Biochemist: The target is ATP synthase subunit delta from Alphaproteobacteria: MASEKLTISGLAGRYAVALFDLAKEANALDDVAKDLATLEALLNESAELSNLTQSPIFSREQQGKAMAAVAEKAGLGKLVQNFVAVVANNRRLDQLKNIIKEFSRQLAHHKGEVNASVVTAHKLSDEQLDALKAKLKSMVGSDVNVETEVDESLLGGMVVNIGSRMIDSSLKTKLANLEESMKEVG

The starting nanobody is: EVQLVESGGGVVQPGGSLRLSCAASGFAIVDYDMYWYRQAAGIERELIASINILGFARYVDSVKGRFTISRDNSENTMYLQMNSLRAEDTGLYYCARDARGPDLFYVSGSVPGLYWGQGTLVTVSS

In silico complex, binder last:
Amino acid sequence: MASEKLTISGLAGRYAVALFDLAKEANALDDVAKDLATLEALLNESAELSNLTQSPIFSREQQGKAMAAVAEKAGLGKLVQNFVAVVANNRRLDQLKNIIKEFSRQLAHHKGEVNASVVTAHKLSDEQLDALKAKLKSMVGSDVNVETEVDESLLGGMVVNIGSRMIDSSLKTKLANLEESMKEVG
Amino acid sequence: EVQLVESGGGVVQPGGSLRLSCAASGFAIVDYDMYWYRQAAGIERELIASINILGFARYVDSVKGRFTISRDNSENTMYLQMNSLRAEDTGLYYCARDARGPDLFYVSGSVPGLYWGQGTLVTVSS
């Protein structure tokens, strides 16, 4: 029961990780990123392509053949053409936009960019924000772009998300300890 | 509920072959990265083979060319074909699935948590 929604929400990420690893091994990260941007633009601009990827009336074979033709006509590199073919064969073309988004987040992390979202009960002072940024930088090992938000429904303390799709389990543990430390010690 | 059930273990002579199965329930195997681990007595579990969501397989050097990981999405089952078995292949073999939570956290090179099966014993002896 609890895993049905969660499995769907994580699926695009698993495809994106696999594609990222392949592109990195082939020294083709920038080329793949360019191809994915082209594909995203087509998906956003073409109702026919969007319908092809979303509608259940198309067979897996119809989707695969059509996507192969689109990818070739768009001039996508072989790695992305092969990737799209696998996604089509697995009946997951409906995830393409989400896969592209997750790949972009992983590429940003690879280039050393990290985003953090911080929710607090009350607005942080400039001094508190600077201290938070410094501590997050120490934990992550690179500069952190911090976005803040106030949610007065919090009883106190803060909730910190660091690029939730870009944190491994060991960093997640360190983040949980940071959140607890800031609640109790202040 | 996520369940992984290994089978196909047994006693085999050196040079022989076995095919291990990992039957999955509670999730679709096509949607996950899947792994085989083994554990010899007194040693930590070691990764020996993986197959990612795109179907690409990877192997540790000690089993390359002898073992083949595969999956059958229609049967929701992963396999490990083990050929040219050696005494050092003796151990408890586990299948595993990526256990990352609802928000997929990714850092290049990270090792995610895993759901484990209960294991199947492989004994290679004459």
């Amino acid at each position: 029961m609890a895993s049905e929604k969660l499995t769907i929400s994580g699926l695009a990420g698993r495809y994106a990780v696999a594609l990222f690893d392949l592109a990195k091994e082939a020294n083709a990260l920038d080329d793949v990123a360019k191809d994915l941007a082209t594909l995203e633009a087509l998906l956003n601009e073409s109702a026919e392509l969007s319908n092809l990827t979303q509608s259940p009336i198309f067979s897996r074979e119809q989707q695969g053949k059509a996507m192969a033709a689109v990818a070739e006509k768009a001039g996508l590199g072989k790695l992305v053409q092969n990737f799209v073919a696998v996604v089509a064969n697995n009946r997951r073309l409906d995830q393409l936009k989400n896969i592209i988004k997750e790949f972009s987040r992983q590429l940003a992390h690879h280039k050393g960019e990290v985003n953090a979202s911080v929710v607090t009960a009350h607005k942080l002072s400039d001094e508190q924000l600077d201290a938070l940024k410094a501590k997050l930088k120490s934990m992550v090992g690179s500069d952190v772009n911090v976005e803040t938000e106030v949610d007065e429904s919090l009883l106190g303390g803060m909730v910190v998300n660091i690029g939730s799709r870009m944190i491994d389990s060991s960093l997640k543990t360190k983040l949980a300890n940071l959140e607890e430390s800031m609640k109790e010690v202040g | 509920e996520v369940q992984l059930v290994e089978s196909g273990g047994g006693v085999v002579q050196p040079g022989g072959s076995l095919r291990l199965s990992c039957a999955a329930s509670g999730f679709a195997i096509v949607d996950y990265d899947m792994y085989w681990y083994r554990q010899a007595a007194g040693i930590e579990r070691e990764l020996i083979a993986s197959i990612n969501i795109l179907g690409f397989a990877r192997y540790v050097d000690s089993v390359k060319g002898r073992f083949t990981i595969s999956r059958d999405n229609s049967e929701n089952t992963m396999y490990l074909q083990m050929n040219s078995l050696r005494a050092e292949d003796t151990g408890l073999y586990y299948c595993a699935r990526d256990a990352r939570g609802p928000d997929l956290f990714y850092v290049s090179g990270s090792v995610p948590g895993l759901y484990w099966g209960q294991g199947t014993l492989v004994t290679v002896s004459s």

Structural biologist: The structures and all effects on binding are a model's predictions, presumably reasonable but not measured.

Biochemist: Numbering sequentially along each chain, what does the binder edit Ser108Val do in CDR3?

Structural biologist: It scores about level with the start, which remains our reference. Ser108 has no stable contact, whereas valine rests against target Leu6 and Ile8 and forms a backbone hydrogen bond with Leu6. The backbone of binder Arg100 also gains a bond to target Arg14. The contacts don't explain why this brings no advantage.

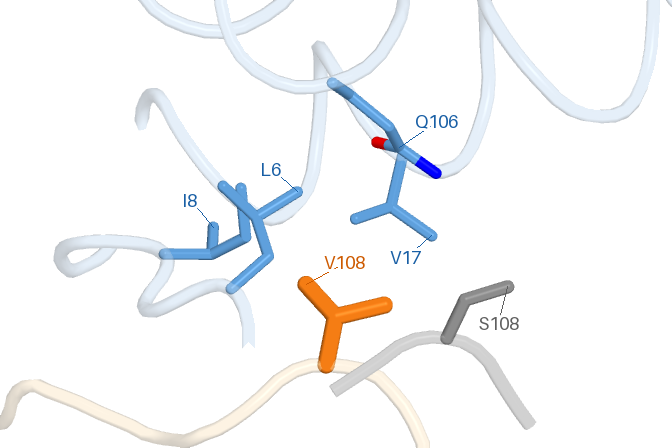
Ser108Val, with the old binder laid onto the new pose, the old side chain gray, the new one orange, and target Leu6, Ile8, Val17 and Gln106 blue. Here and below, any dashes link polar atoms that lie close in one sampled model; the text goes by what most predictions agree on, which may be fewer bonds.

Biochemist: What about Ile53Phe, in CDR2?

Structural biologist: That design scores far below the reference. Ile53 lies against target Arg14 and Tyr15, and with phenylalanine the binder can't be placed reliably. A large, rigid ring may not fit there, though that is an inference.

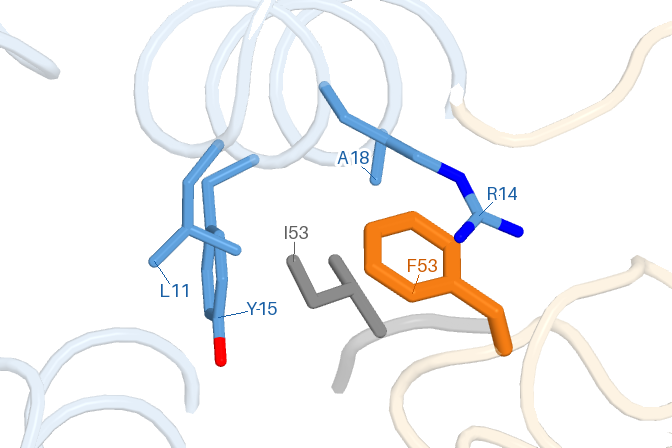
Ile53Phe with target Leu11, Arg14, Tyr15 and Ala18.

Biochemist: How does Asp31Asn fare in CDR1?

Structural biologist: It falls far below the reference. Asp31 forms a salt bridge with target Arg92, touches Leu11 and hydrogen-bonds to Arg14 through its backbone. The edited binder has no trustworthy pose. Asparagine is similar in size but neutral, which suggests that the charge matters.

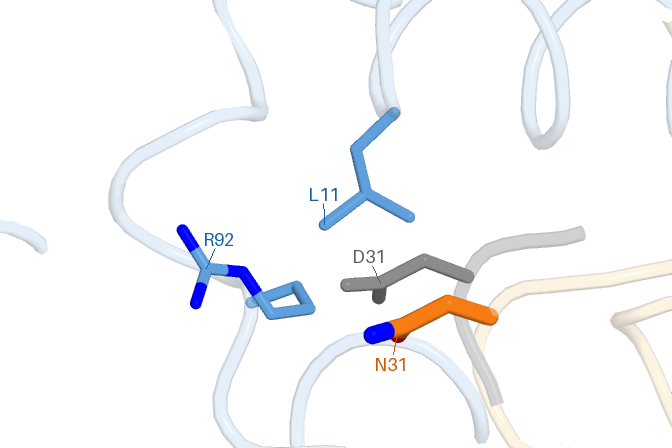
Asp31Asn with target Leu11 and Arg92.

Biochemist: And Asn52Gly, in CDR2?

Structural biologist: It scores below the reference. Asn52 only grazes target Ala18, yet glycine leaves the binder's placement uncertain. So faint a contact explains little; perhaps glycine loosens the loop that presents binder Ile53 and Leu54.

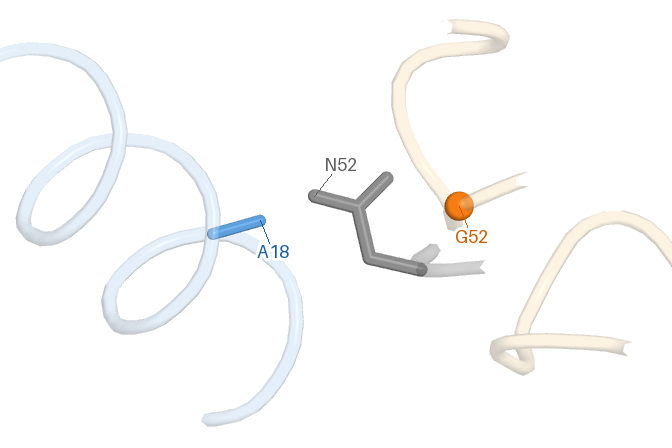
Asn52Gly with target Ala18.

Biochemist: What happens with Asp31Ser?

Structural biologist: The design lands far below the reference, with no dependable pose. Serine can hydrogen-bond, but it is short and uncharged, so it presumably cannot replace aspartate opposite target Arg92.

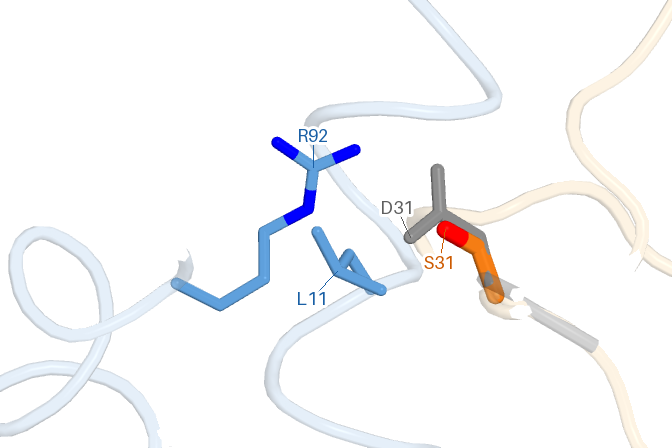
Asp31Ser, laid onto the earlier design's pose, with target Leu11 and Arg92.

Biochemist: And with Asp31Thr?

Structural biologist: Far below the reference again, and the binder's position is unclear. Threonine offers a methyl group that could in principle meet target Leu11, but no charge for Arg92. All three neutral replacements fare badly, making the lost salt bridge the likeliest common cause.

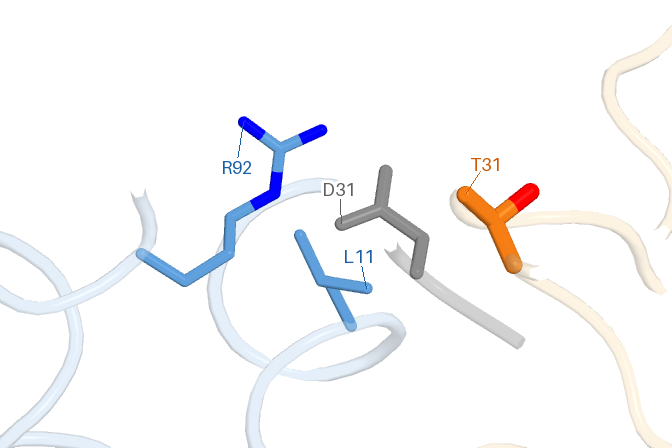
Asp31Thr with target Leu11 and Arg92.

Biochemist: Where does Leu104Asp, in CDR3, come out?

Structural biologist: It scores above the reference and takes its place. Leucine merely brushes target Gly10, while aspartate makes a backbone-to-backbone hydrogen bond with it. Elsewhere, binder Asp98 gains a salt bridge with target Arg14, and the backbones of binder Arg100 and Ile53 bond to target Arg14 and Asn90, respectively. Since the Gly10 bond doesn't use the new side chain, aspartate may act by favoring a loop shape that seats the binder better.

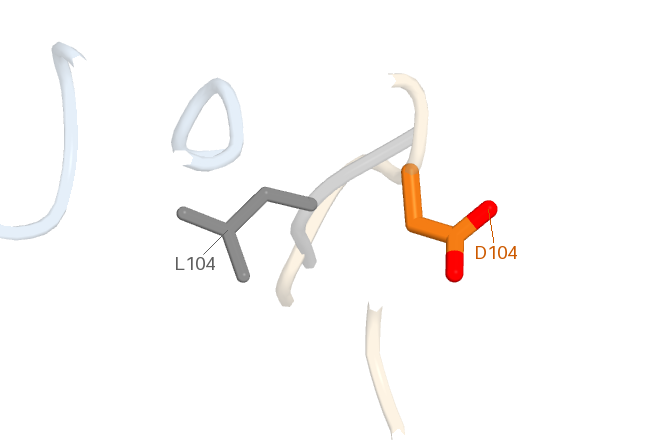
Leu104Asp, with the old binder laid onto the new pose and no target residue near enough to draw.

Biochemist: With Asp104 carried forward, what does Tyr32Ser do in CDR1?

Structural biologist: This one scores below the reference. Tyr32 makes only glancing contact with target Arg14, and serine has no lasting partner. The backbone of binder Gly101 gains a hydrogen bond to that arginine, but binder Asp31 loses its packing against target Leu11. The ring may help by supporting the surrounding loops.

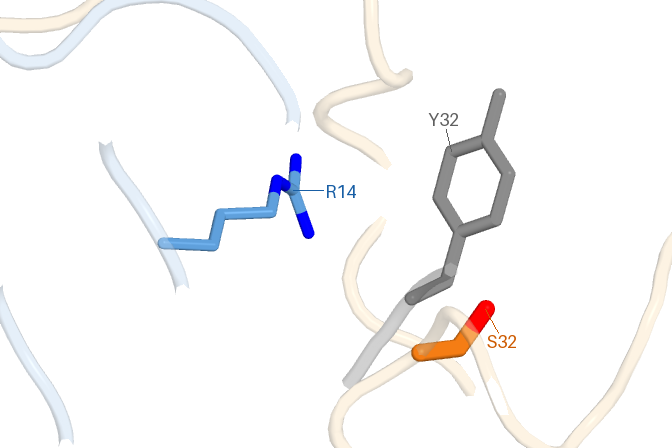
Tyr32Ser with target Arg14.

Biochemist: How about Leu54Ile, in CDR2?

Structural biologist: It comes out above the reference, so the edit is kept. Both side chains sit against the same hydrophobic patch of target Tyr15, Ala18, Phe83 and Val86. Meanwhile, binder Pro102 takes over from Asp31 in packing against target Leu11. Isoleucine branches closer to the backbone and may fit more snugly, but the unchanged partners at position 54 don't settle that.

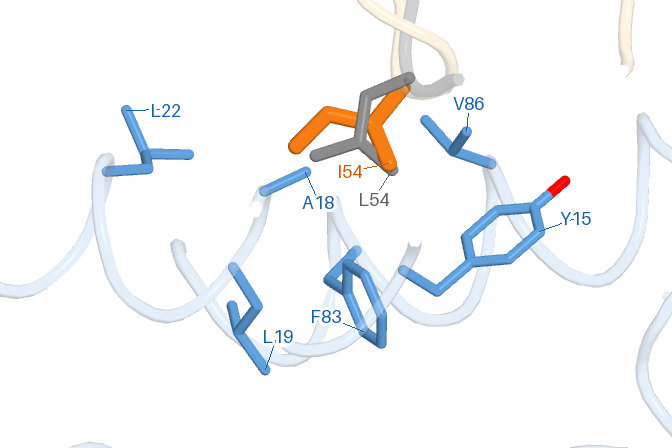
Leu54Ile with target Tyr15, Ala18, Leu19, Leu22, Phe83 and Val86.

Biochemist: On top of Asp104 and Ile54, what comes of Phe105Asp in CDR3?

Structural biologist: The design scores above the reference and replaces it. Phenylalanine leans on target Thr7 and Ser9. Aspartate gives up Thr7, stays against Ser9, and hydrogen-bonds to Ser9 and the backbone of Gly10. This small, polar stretch of the target seems better served by a hydrogen-bond acceptor than by an aromatic ring.

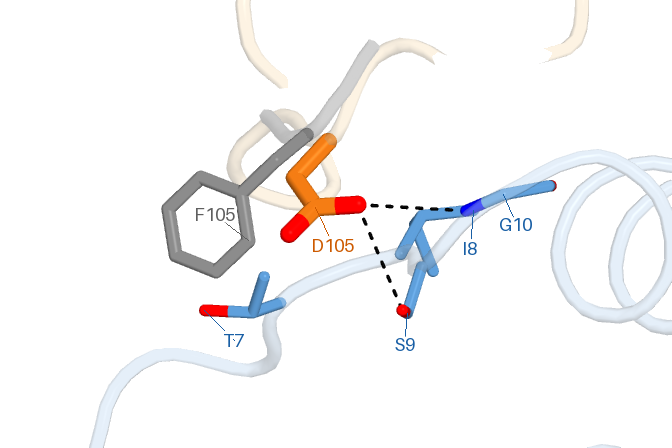
Phe105Asp with target Thr7, Ile8, Ser9 and Gly10.

Biochemist: What is the effect of Arg58Tyr, in CDR2?

Structural biologist: It puts the design below the reference. Arg58 forms a salt bridge with target Glu25, whereas tyrosine finds no consistent contact. Binder Phe56 also stops touching Glu25. The long, positive side chain probably holds this edge of the interface in place.

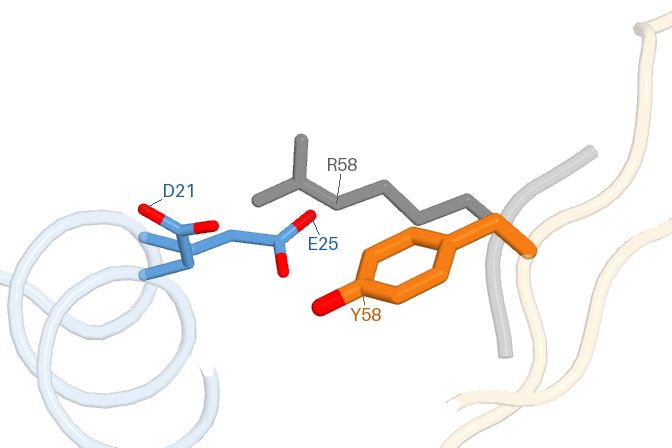
Arg58Tyr with target Asp21 and Glu25.

Biochemist: And Asp103Gly, in CDR3?

Structural biologist: It scores roughly even with the reference, so Asp103 stays. The aspartate has no regular partner on the target, and glycine just skims target Gly10. Little seems to depend on this side chain.

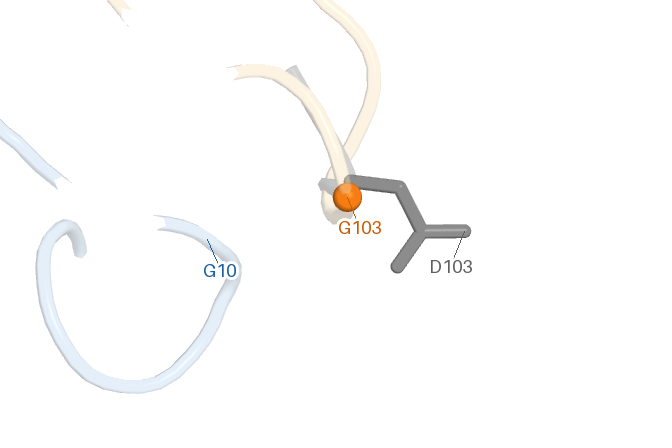
Asp103Gly with target Gly10.

Biochemist: What does Ile54Met give?

Structural biologist: A design that scores below the reference. Methionine meets the same target residues, Tyr15, Ala18, Phe83 and Val86, but binder Phe56 loses touch with target Glu25. Leucine, isoleucine and methionine all reach this patch, so isoleucine's advantage plausibly comes from its compact, less flexible shape.

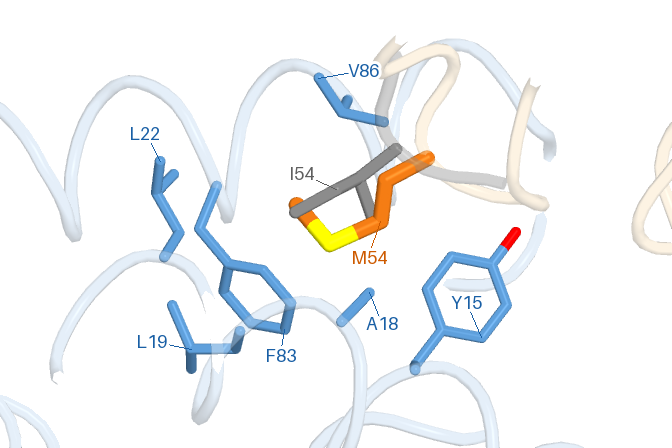
Ile54Met with target Tyr15, Ala18, Leu19, Leu22, Phe83 and Val86.

Biochemist: How does Gly101Ile do in CDR3?

Structural biologist: It is about on a par with the reference and isn't carried forward. Glycine hardly touches target Arg14, while isoleucine's backbone hydrogen-bonds to it. However, binder Asp105 loses its hydrogen bond to target Ser9, so the gain and loss may cancel.

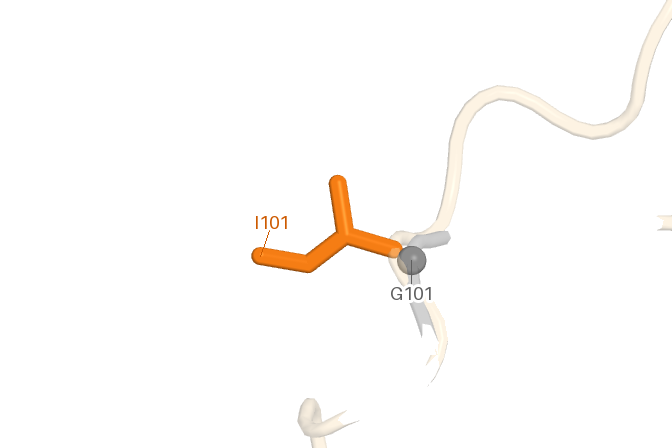
Gly101Ile, with no target residue close enough to draw.

Biochemist: What about Tyr106Leu, in the same loop?

Structural biologist: That scores below the reference. Either residue pairs its backbone with target Ile8 and rests against Ile8 and Arg14. Nearby, binder Ser108 gains a hydrogen bond to the backbone of target Leu6 but loses its packing against Ile8. Tyrosine's broad ring may cover this surface better, though the contacts give no clear answer.

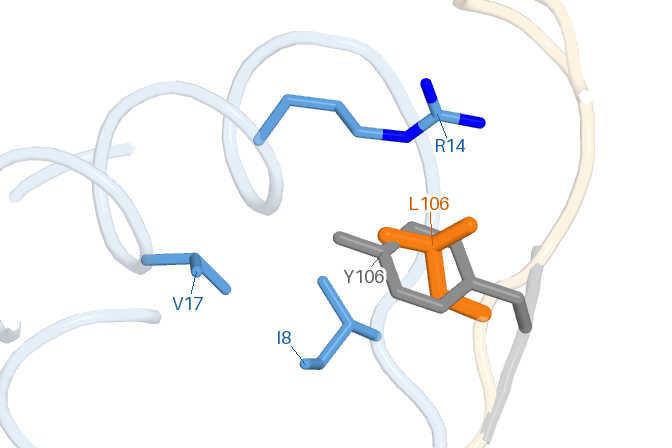
Tyr106Leu with target Ile8, Arg14 and Val17.

Biochemist: Which design is best overall?

Structural biologist: The one combining Leu54Ile, Leu104Asp and Phe105Asp, which scores far above the start and has a confidently predicted interface. Its sequence is: EVQLVESGGGVVQPGGSLRLSCAASGFAIVDYDMYWYRQAAGIERELIASINIIGFARYVDSVKGRFTISRDNSENTMYLQMNSLRAEDTGLYYCARDARGPDDDYVSGSVPGLYWGQGTLVTVSS

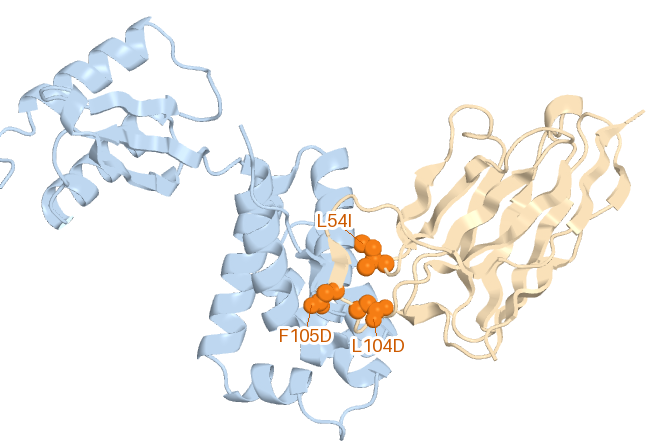
The whole final complex, with the target pale blue, the binder pale orange and the side chains that differ from the start as orange spheres.

Biochemist: So what does this target want from a binder?

Structural biologist: The predictions favor compact hydrophobic side chains in CDR2, with Ile53 against target Arg14 and Tyr15, and Ile54 on the patch of Tyr15, Ala18, Phe83 and Val86. Binder Phe56 extends the contact to target Leu22 and Glu25. They also favor complementary charges: binder Asp31 with target Arg92, and binder Arg58 with target Glu25. Binder Asp98 pairs with target Arg14 too, though no edit tests it.

In CDR3, they favor aspartate over the original hydrophobic residues at 104 and 105, with Asp105 bonding to target Ser9 and Gly10. That loop follows the target's N-terminal stretch, with binder Pro102, Tyr106 and Ser108 making backbone hydrogen bonds to target Leu11, Ile8 and Leu6, respectively.

For predicted binding, the main things to avoid are a neutral replacement for binder Asp31 and phenylalanine at 53. Serine at 32, glycine at 52, methionine at 54, tyrosine at 58 and leucine at 106 are also disfavored, even where the original side chain scarcely meets the target or the new one keeps the same partners.